The target was an ABC transporter domain-containing protein from Gammaproteobacteria.

Target sequence: MTATSYAPFSLTAEALVCQRHTQRLLQGVNLSVGNGDLVQVVGPNGVGKTTLLRVLAGLLPHDEGQLCWQGEPLSQQRLAFNQHLLFLGHLSGVKHELTALENLDWLMQLEGGCDEPRLVEALQRVGLAGYEDHLCQQLSAGQQRRVALARLLLTERPLWILDEPLTAIDQAGVQALEQLFQLHAARGGAVILTSHHALQSLTSLRQVEIMPPEDMLDV

Starting binder sequence: SRERREELLERIEELRDQILRQGKGPVLYDIYEFYFRAVADELEFDDDEEIEEDLEDMIRVLEDLAAEQ

Co-folded model of the target and the binder:
Amino acid sequence: MTATSYAPFSLTAEALVCQRHTQRLLQGVNLSVGNGDLVQVVGPNGVGKTTLLRVLAGLLPHDEGQLCWQGEPLSQQRLAFNQHLLFLGHLSGVKHELTALENLDWLMQLEGGCDEPRLVEALQRVGLAGYEDHLCQQLSAGQQRRVALARLLLTERPLWILDEPLTAIDQAGVQALEQLFQLHAARGGAVILTSHHALQSLTSLRQVEIMPPEDMLDV
Amino acid sequence: SRERREELLERIEELRDQILRQGKGPVLYDIYEFYFRAVADELEFDDDEEIEEDLEDMIRVLEDLAAEQ
């Protein structure tokens, strides 16, 4: 048996409904995620995958159903939940007036800080060797995204919710990130993600399918 | 409406100030970064109902955070 490096945790969604005025979302989503789980949210473009990830991350309220962290409503535990969560949306979130190193340092301050040699090594591992002191406004969009992805190499948070983390990443980078996800799960972490890429390197990947509302299926 | 949008933004600032006074800054900065980015990306579309709905969602999340012991 592989020893876990994380205490037991669970995130459960039962019959989740989220509806926004301009976009109809899935009805009745069920999901259970705990230590060691790799989960891909799948479904047609525009079906509400990003909205589901934001709801699961506690960043958007749900309208019906139950969302629980450790068996209790997540809405009552946002502080504790956030300490276990790393959320990466599709935008890089970098501060353009700061360097790559300063951005990563700031992101790691949200988790209590990280020494500079580790920050530099993480940037090098995501392909930003030699760019550590460049302002992010001087970097390409793909390079800015790699600054945000470097946080995955440093974080101690067990639950990762990642919206299209492999977009605009070269094939070597995709393989490295898939290996990182697998290692994270093997250590008792969990990953919930969306991806257009085939995730063939991930063993034990579960898929959760979101279907469009019944009235949107006619075409 | 612009009046409704201003009310919602004012409420958000009140909640932010309350949460900061409670010593919950690190969580606020995680939530604040994603919410303001999402709202800012949508401001160009000039759809008042969408923007108001996003701001109301943010208020509900911030109210939960402010009420948490």

All structures and binding outcomes here were computed predictions, not measurements.

## Round 1: K24R/V27L/R60E

The model suggested that K24R/V27L/R60E left affinity far lower than in the starting design, the first baseline. On the binder's second helix, K24 had rested against target L79, and V27 against L79 and N82. On its third, R60 had touched target P61. The variant could not be placed reliably, so crowding by the larger leucine and the charge reversal at position 60 were only possible causes. The mutations were discarded.

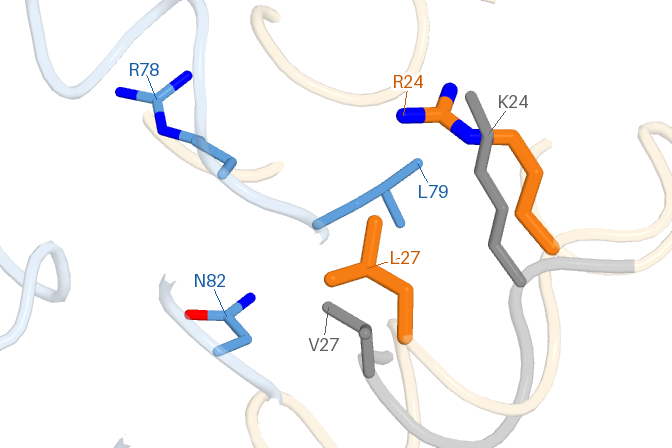
V27L and K24R are shown near target R78, L79 and N82, with old side chains in gray, new ones in orange and target residues in blue. Throughout, dashed lines are the polar contacts of just the one model drawn; the description keeps to bonds found in a majority of the models.

## Round 2: K24V/E53G

With K24V/E53G, the binder was predicted to bind less readily. E53, on the third helix, had lain against target R20 and H21 and hydrogen-bonded to the H21 backbone. Glycine removed that side chain, while valine shortened the reach of position 24 toward target L79. Either might have mattered, but no dependable pose emerged, and the baseline stood.

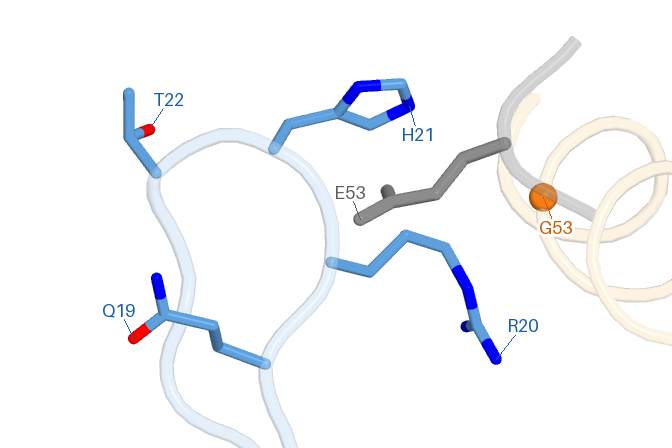
E53G is shown with target Q19, R20, H21 and T22.

## Round 3: R60W

The R60W variant seemed, in the model, to bind about as strongly as the baseline. Arginine had touched only target P61, whereas tryptophan also reached L60 and R78. However, the binder's neighboring V61 lost contact with target L60, so the large ring may have traded one patch of packing for another. R60 was retained.

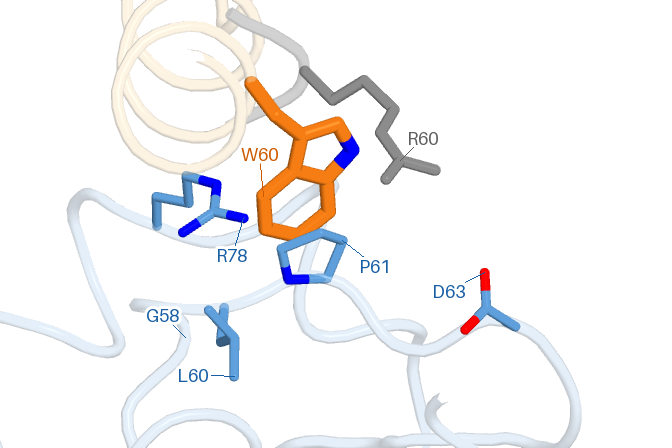
R60W is shown with target G58, L60, P61, D63 and R78.

## Round 4: A38Y/D41F

According to the structural model, A38Y/D41F sharply decreased binding. Both positions lay on the second helix, where A38 had grazed target R54 and D41 had grazed target L91. Such light contact did not guarantee spare room, and the aromatic rings may have been too bulky, although no trustworthy pose was available to confirm this. Neither was kept.

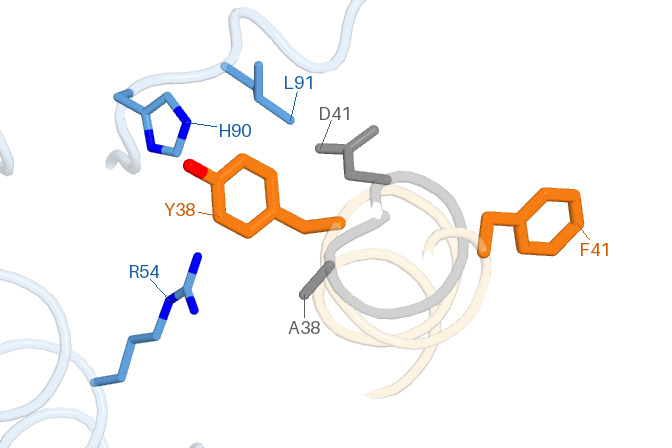
A38Y and D41F are laid onto the earlier design's pose, beside target R54, H90 and L91.

## Round 5: D30L/E49Q/E68R

The model suggested that D30L/E49Q/E68R greatly lowered affinity. Binder D30, on the second helix, had hydrogen-bonded to target N82 and formed a salt bridge with R157, while binder E49 had only brushed H21. Near the binder's C-terminus, E68 had lain along target Q76 to L79, bonding to the backbone of R78 and L79. Arginine could not accept such hydrogen bonds and might have been repelled by R78. With the pose uncertain, the causes could not be separated, and the variant was dropped.

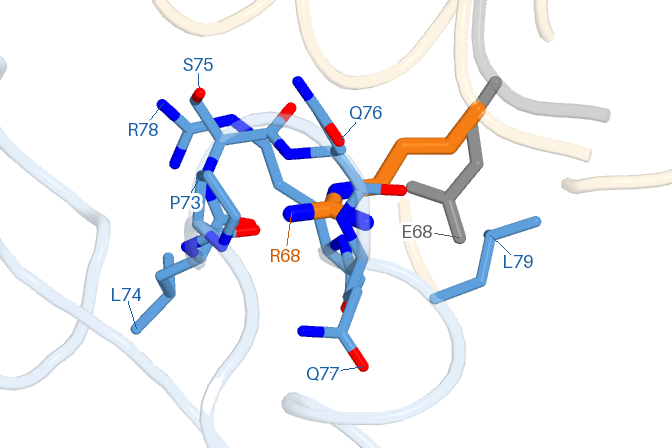
E68R is laid onto the earlier design's pose, beside target P73 through L79.

## Round 6: R37M/E68T

Carrying R37M/E68T, the binder was expected to bind less readily. On the second helix, methionine packed against target G93, V94 and K95, improving on the faint contact made by R37. The short T68, however, exchanged the glutamate's contacts for a hydrogen bond to the target's S75 backbone. Binder V61 also lost target R78, and binder L65 lost L79. These losses plausibly outweighed the gain, and the baseline remained.

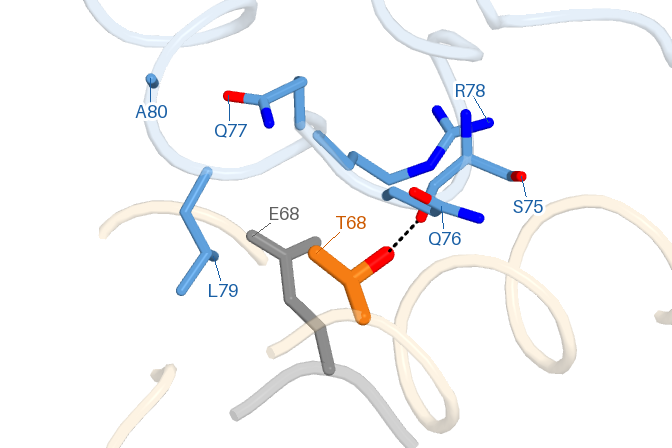
E68T is shown with target S75 through A80.

## Round 7: E68Y

The E68Y variant appeared, by prediction, to bind less strongly than the baseline. Tyrosine touched target Q76 and Q77 and bonded to the Q76 backbone, but lacked the bonds to R78 and L79. Binder E33 gained contacts with target K95 and W106, while binder K24, I31 and V61 lost packing.

This lone mutation showed the value of E68, which stayed. Its carboxylate probably accepted hydrogen bonds from backbone NH groups near the start of a target helix, a favorable setting for negative charge.

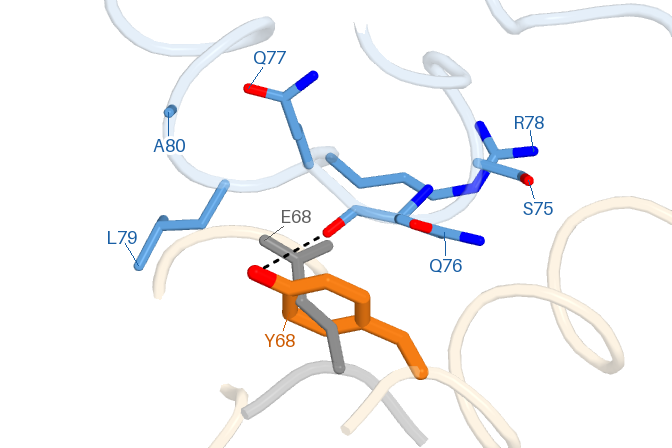
E68Y is shown with target S75 through A80.

## Round 8: A38E/R60M

According to the structural model, A38E/R60M increased binding. Where alanine had scarcely reached target R54, E38 formed a salt bridge with it and packed against L91. M60 preserved the contact with target P61. The new charge pair was the likelier explanation, since a flexible, acidic side chain suited the arginine, but neither mutation was tested alone. Both entered the baseline.

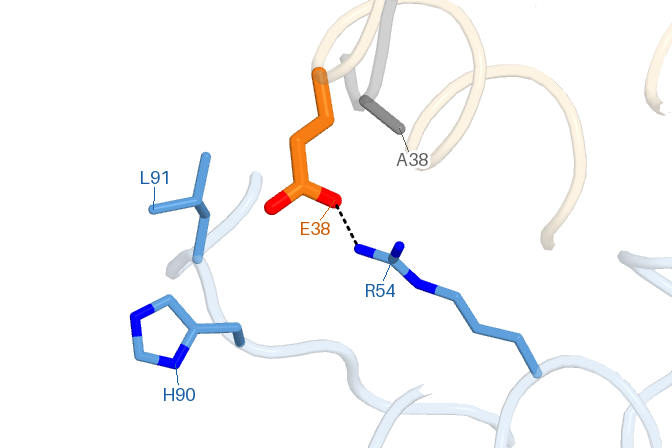
A38E is shown with target R54, H90 and L91.

## Round 9: D54V

The model suggested that D54V raised affinity. Binder D54, on the third helix, had formed a salt bridge with target R20, whereas valine made no lasting contact. Elsewhere, binder Y29 gained a hydrogen bond to target W106 and packing against L110. Binder D30 lost its bridge to target R157, and binder E38 came close to the like-charged target D163.

These mixed changes did not clearly explain the gain, though the binder may have settled into a better position. D54V was carried forward.

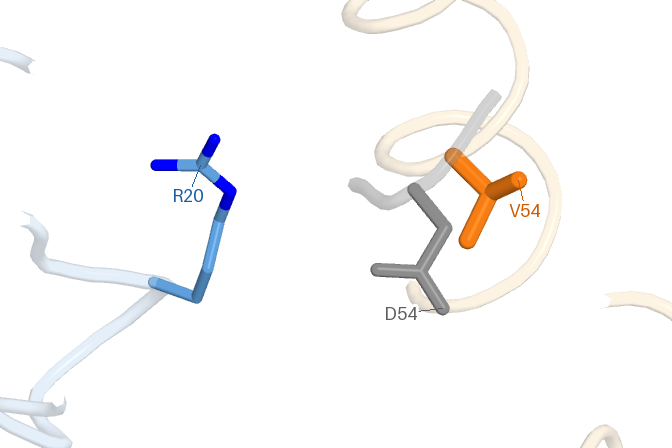
D54V is shown with target R20.

## Round 10: D30Q/F34I/R37L

With D30Q/F34I/R37L on its second helix, the binder was predicted to bind less readily. Q30 hydrogen-bonded to target N82 and R157. However, F34 had packed against target R54 and L59, and the smaller isoleucine only skimmed F87, L110 and R151. L37 lost the arginine's bond to the target's V94 backbone, and binder Y29 lost its hold on W106 and L110. The added polar bonds apparently could not offset the poorer packing, so the baseline was unchanged.

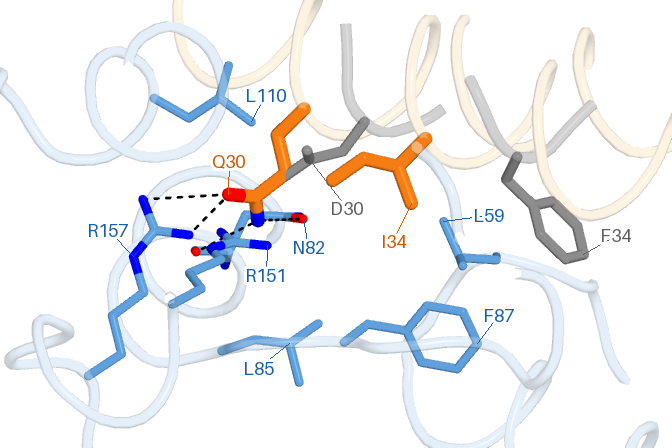
D30Q and F34I are shown with target L59, N82, L85, F87, L110, R151 and R157.

## Round 11: Y29R/E33D/R37G

The Y29R/E33D/R37G variant seemed, in the model, to bind more strongly than the baseline. Like the tyrosine, R29 packed against target W106 and L110, but its hydrogen bond went to the W106 backbone. Binder D30 gained contact with L110.

D33 gave up a salt bridge to target K95, G37 gave up the bond to V94, and binder E53 lost a bond to H21. The contacts thus offered no clear reason for the improvement, but suggested that those at positions 33 and 37 were dispensable. All three mutations were adopted.

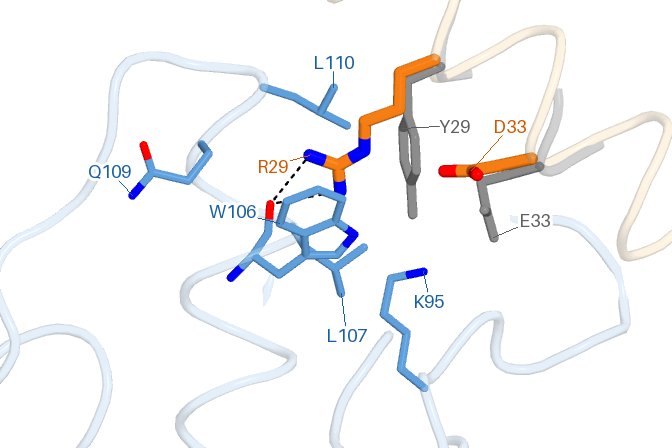
Y29R and E33D are shown with target K95, W106, L107, Q109 and L110.

## Round 12: V27T/E42D

According to the structural model, V27T/E42D greatly decreased binding. T27 still touched target L79 and N82, though with a hydroxyl in place of a methyl group. On the same helix, E42 had formed a salt bridge with target R54, which the shorter aspartate did not maintain. Binder E38 also lost packing against target H90, and binder E53 its bond to the H21 backbone. Lost reach at position 42 and added polarity at 27 could both have contributed. The pair was rejected.

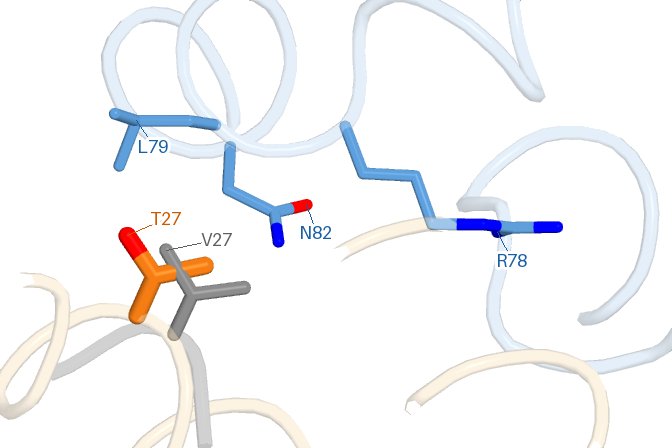
V27T is shown with target R78, L79 and N82.

## Round 13: Q18E

The model suggested that Q18E left affinity about where it was. Position 18 lay on the binder's first helix, and neither side chain made sustained contact with the target, which probably explained why the added charge mattered little. Q18 was retained.

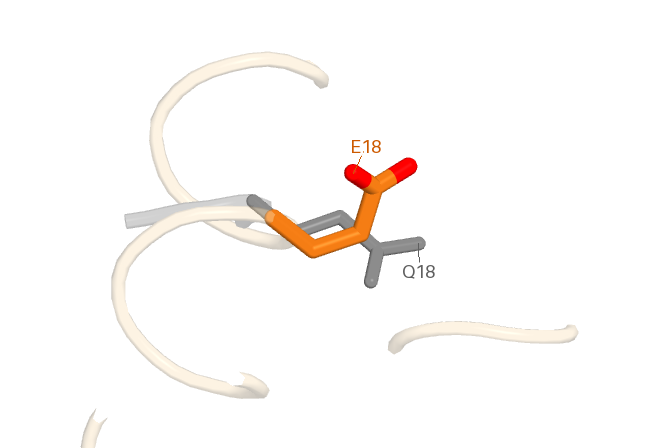
Q18E is shown with no target residue close enough to be drawn.

## Round 14: D30F/I51V

With D30F/I51V, the binder was predicted to bind more readily. D30 had hydrogen-bonded to target N82 and touched L110. Phenylalanine instead packed against target L59, L85 and F87, a hydrophobic patch well suited to an aromatic ring. Position 51, on the third helix, stayed clear of the target, making F30 the likelier source of the gain.

Leucine at position 30 had been part of a much poorer variant, but alongside other mutations, so it could not show whether a ring was required. D30F/I51V joined the baseline.

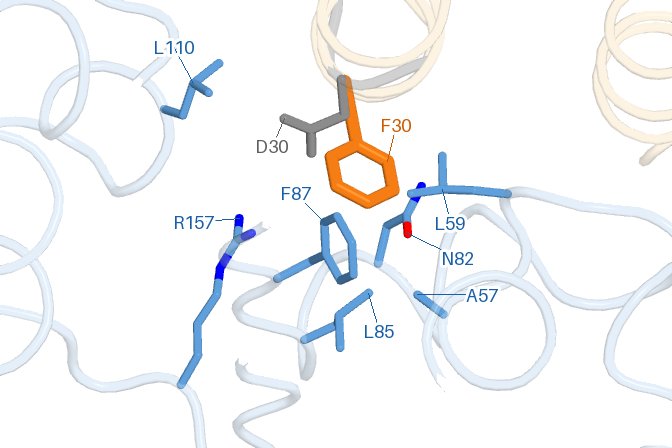
D30F is shown with target A57, L59, N82, L85, F87, L110 and R157.

## Round 15: L43M/D47N

The L43M/D47N variant appeared, by prediction, to bind far less strongly than the baseline. Both positions lay in the loop between the second and third helices, without persistent target contact before or after. Yet binder K24 lost target L79, V27 shifted from N82 toward R78, and R29 lost W106, while binder P26 and V61 gained packing. The loop may have influenced how the helices sat, but the contacts did not account for so large a drop. The mutations were discarded.

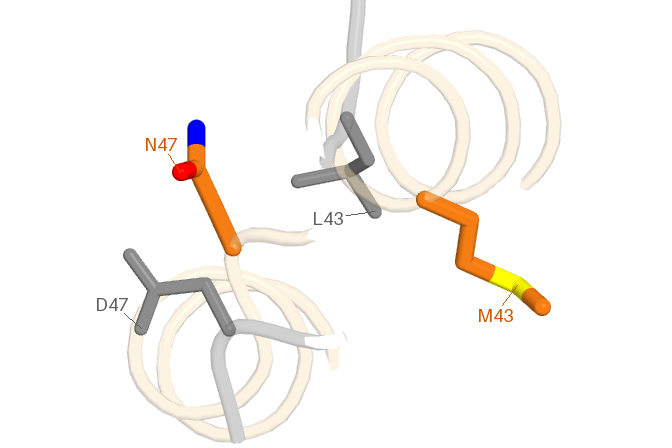
L43M and D47N are shown with the old binder laid onto the new pose and no target residue close enough to be drawn.

## Round 16: V27A/E44A/D46M

According to the structural model, V27A/E44A/D46M sharply decreased binding. Alanine trimmed the side chain that had met target L79 and N82, and the other mutations removed acidic loop residues that had made no regular target contact. The complex was too uncertain to distinguish lost packing from a disturbed loop, and the baseline stood.

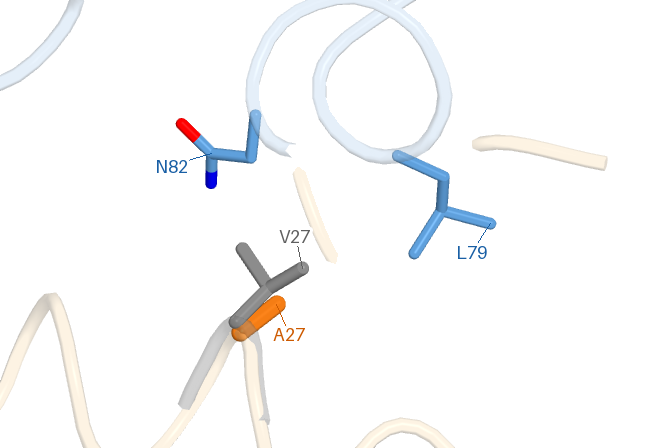
V27A is laid onto the earlier design's pose, beside target L79 and N82.

## Round 17: E49S/V61D/L65A

The model suggested that E49S/V61D/L65A left affinity far lower. On the third helix, E49 had only brushed target H21, but V61 had packed against P61 and R78, and L65 against R78 and L79. Putting a charge into this packed surface while shrinking the leucine probably undermined it, although no reliable pose was obtained. The variant was not kept.

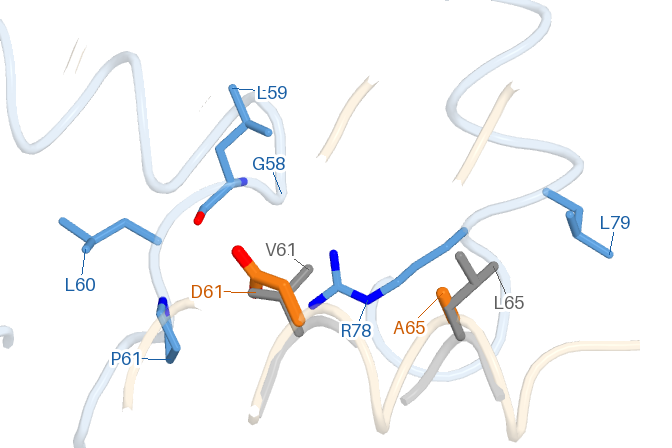
V61D and L65A are laid onto the earlier design's pose, beside target G58 through P61, R78 and L79.

## What the predictions favored

The best design came from round 14 and carried Y29R/D30F/E33D/R37G/A38E/I51V/D54V/R60M. It was predicted to bind far better than the starting design, with a confidently modelled interface.

Final binder sequence: SRERREELLERIEELRDQILRQGKGPVLRFIYDFYFGEVADELEFDDDEEVEEVLEDMIMVLEDLAAEQ

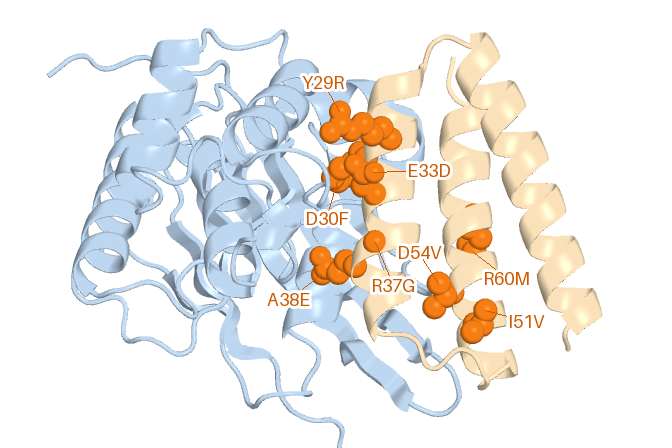
The final complex is shown with the target in pale blue, the binder in pale orange and side chains that differ from the start as orange spheres.

The predictions favored a hydrophobic center, with binder F30, F34 and Y35 covering target L59, L85 and F87. Around it, binder K24, V27, V61 and L65 supplied aliphatic packing along target R78, L79 and N82, and the long R29 lay against target W106 and L110. Binder position 60, beside target P61, accommodated arginine, tryptophan or methionine.

At the edges, the model favored acidic side chains of sufficient reach. Binder E38 and E42 paired with target R54 and H90, E53 and D57 met R20 and H21, and D64 paired with R78. Binder E68 bonded to the target's R78 and L79 backbone, and every variant replacing it fared worse. Not every salt bridge was needed, as predicted binding improved without those from binder positions 33 and 54.

The predictions argued against aromatic bulk at binder positions 38 and 41, shorter side chains at 34, 42, 53 and 65, charge at 61, replacing V27, and altering the loop between the contacting helices. These cautions came from combined mutations, so they applied more firmly to the combinations than to any one residue.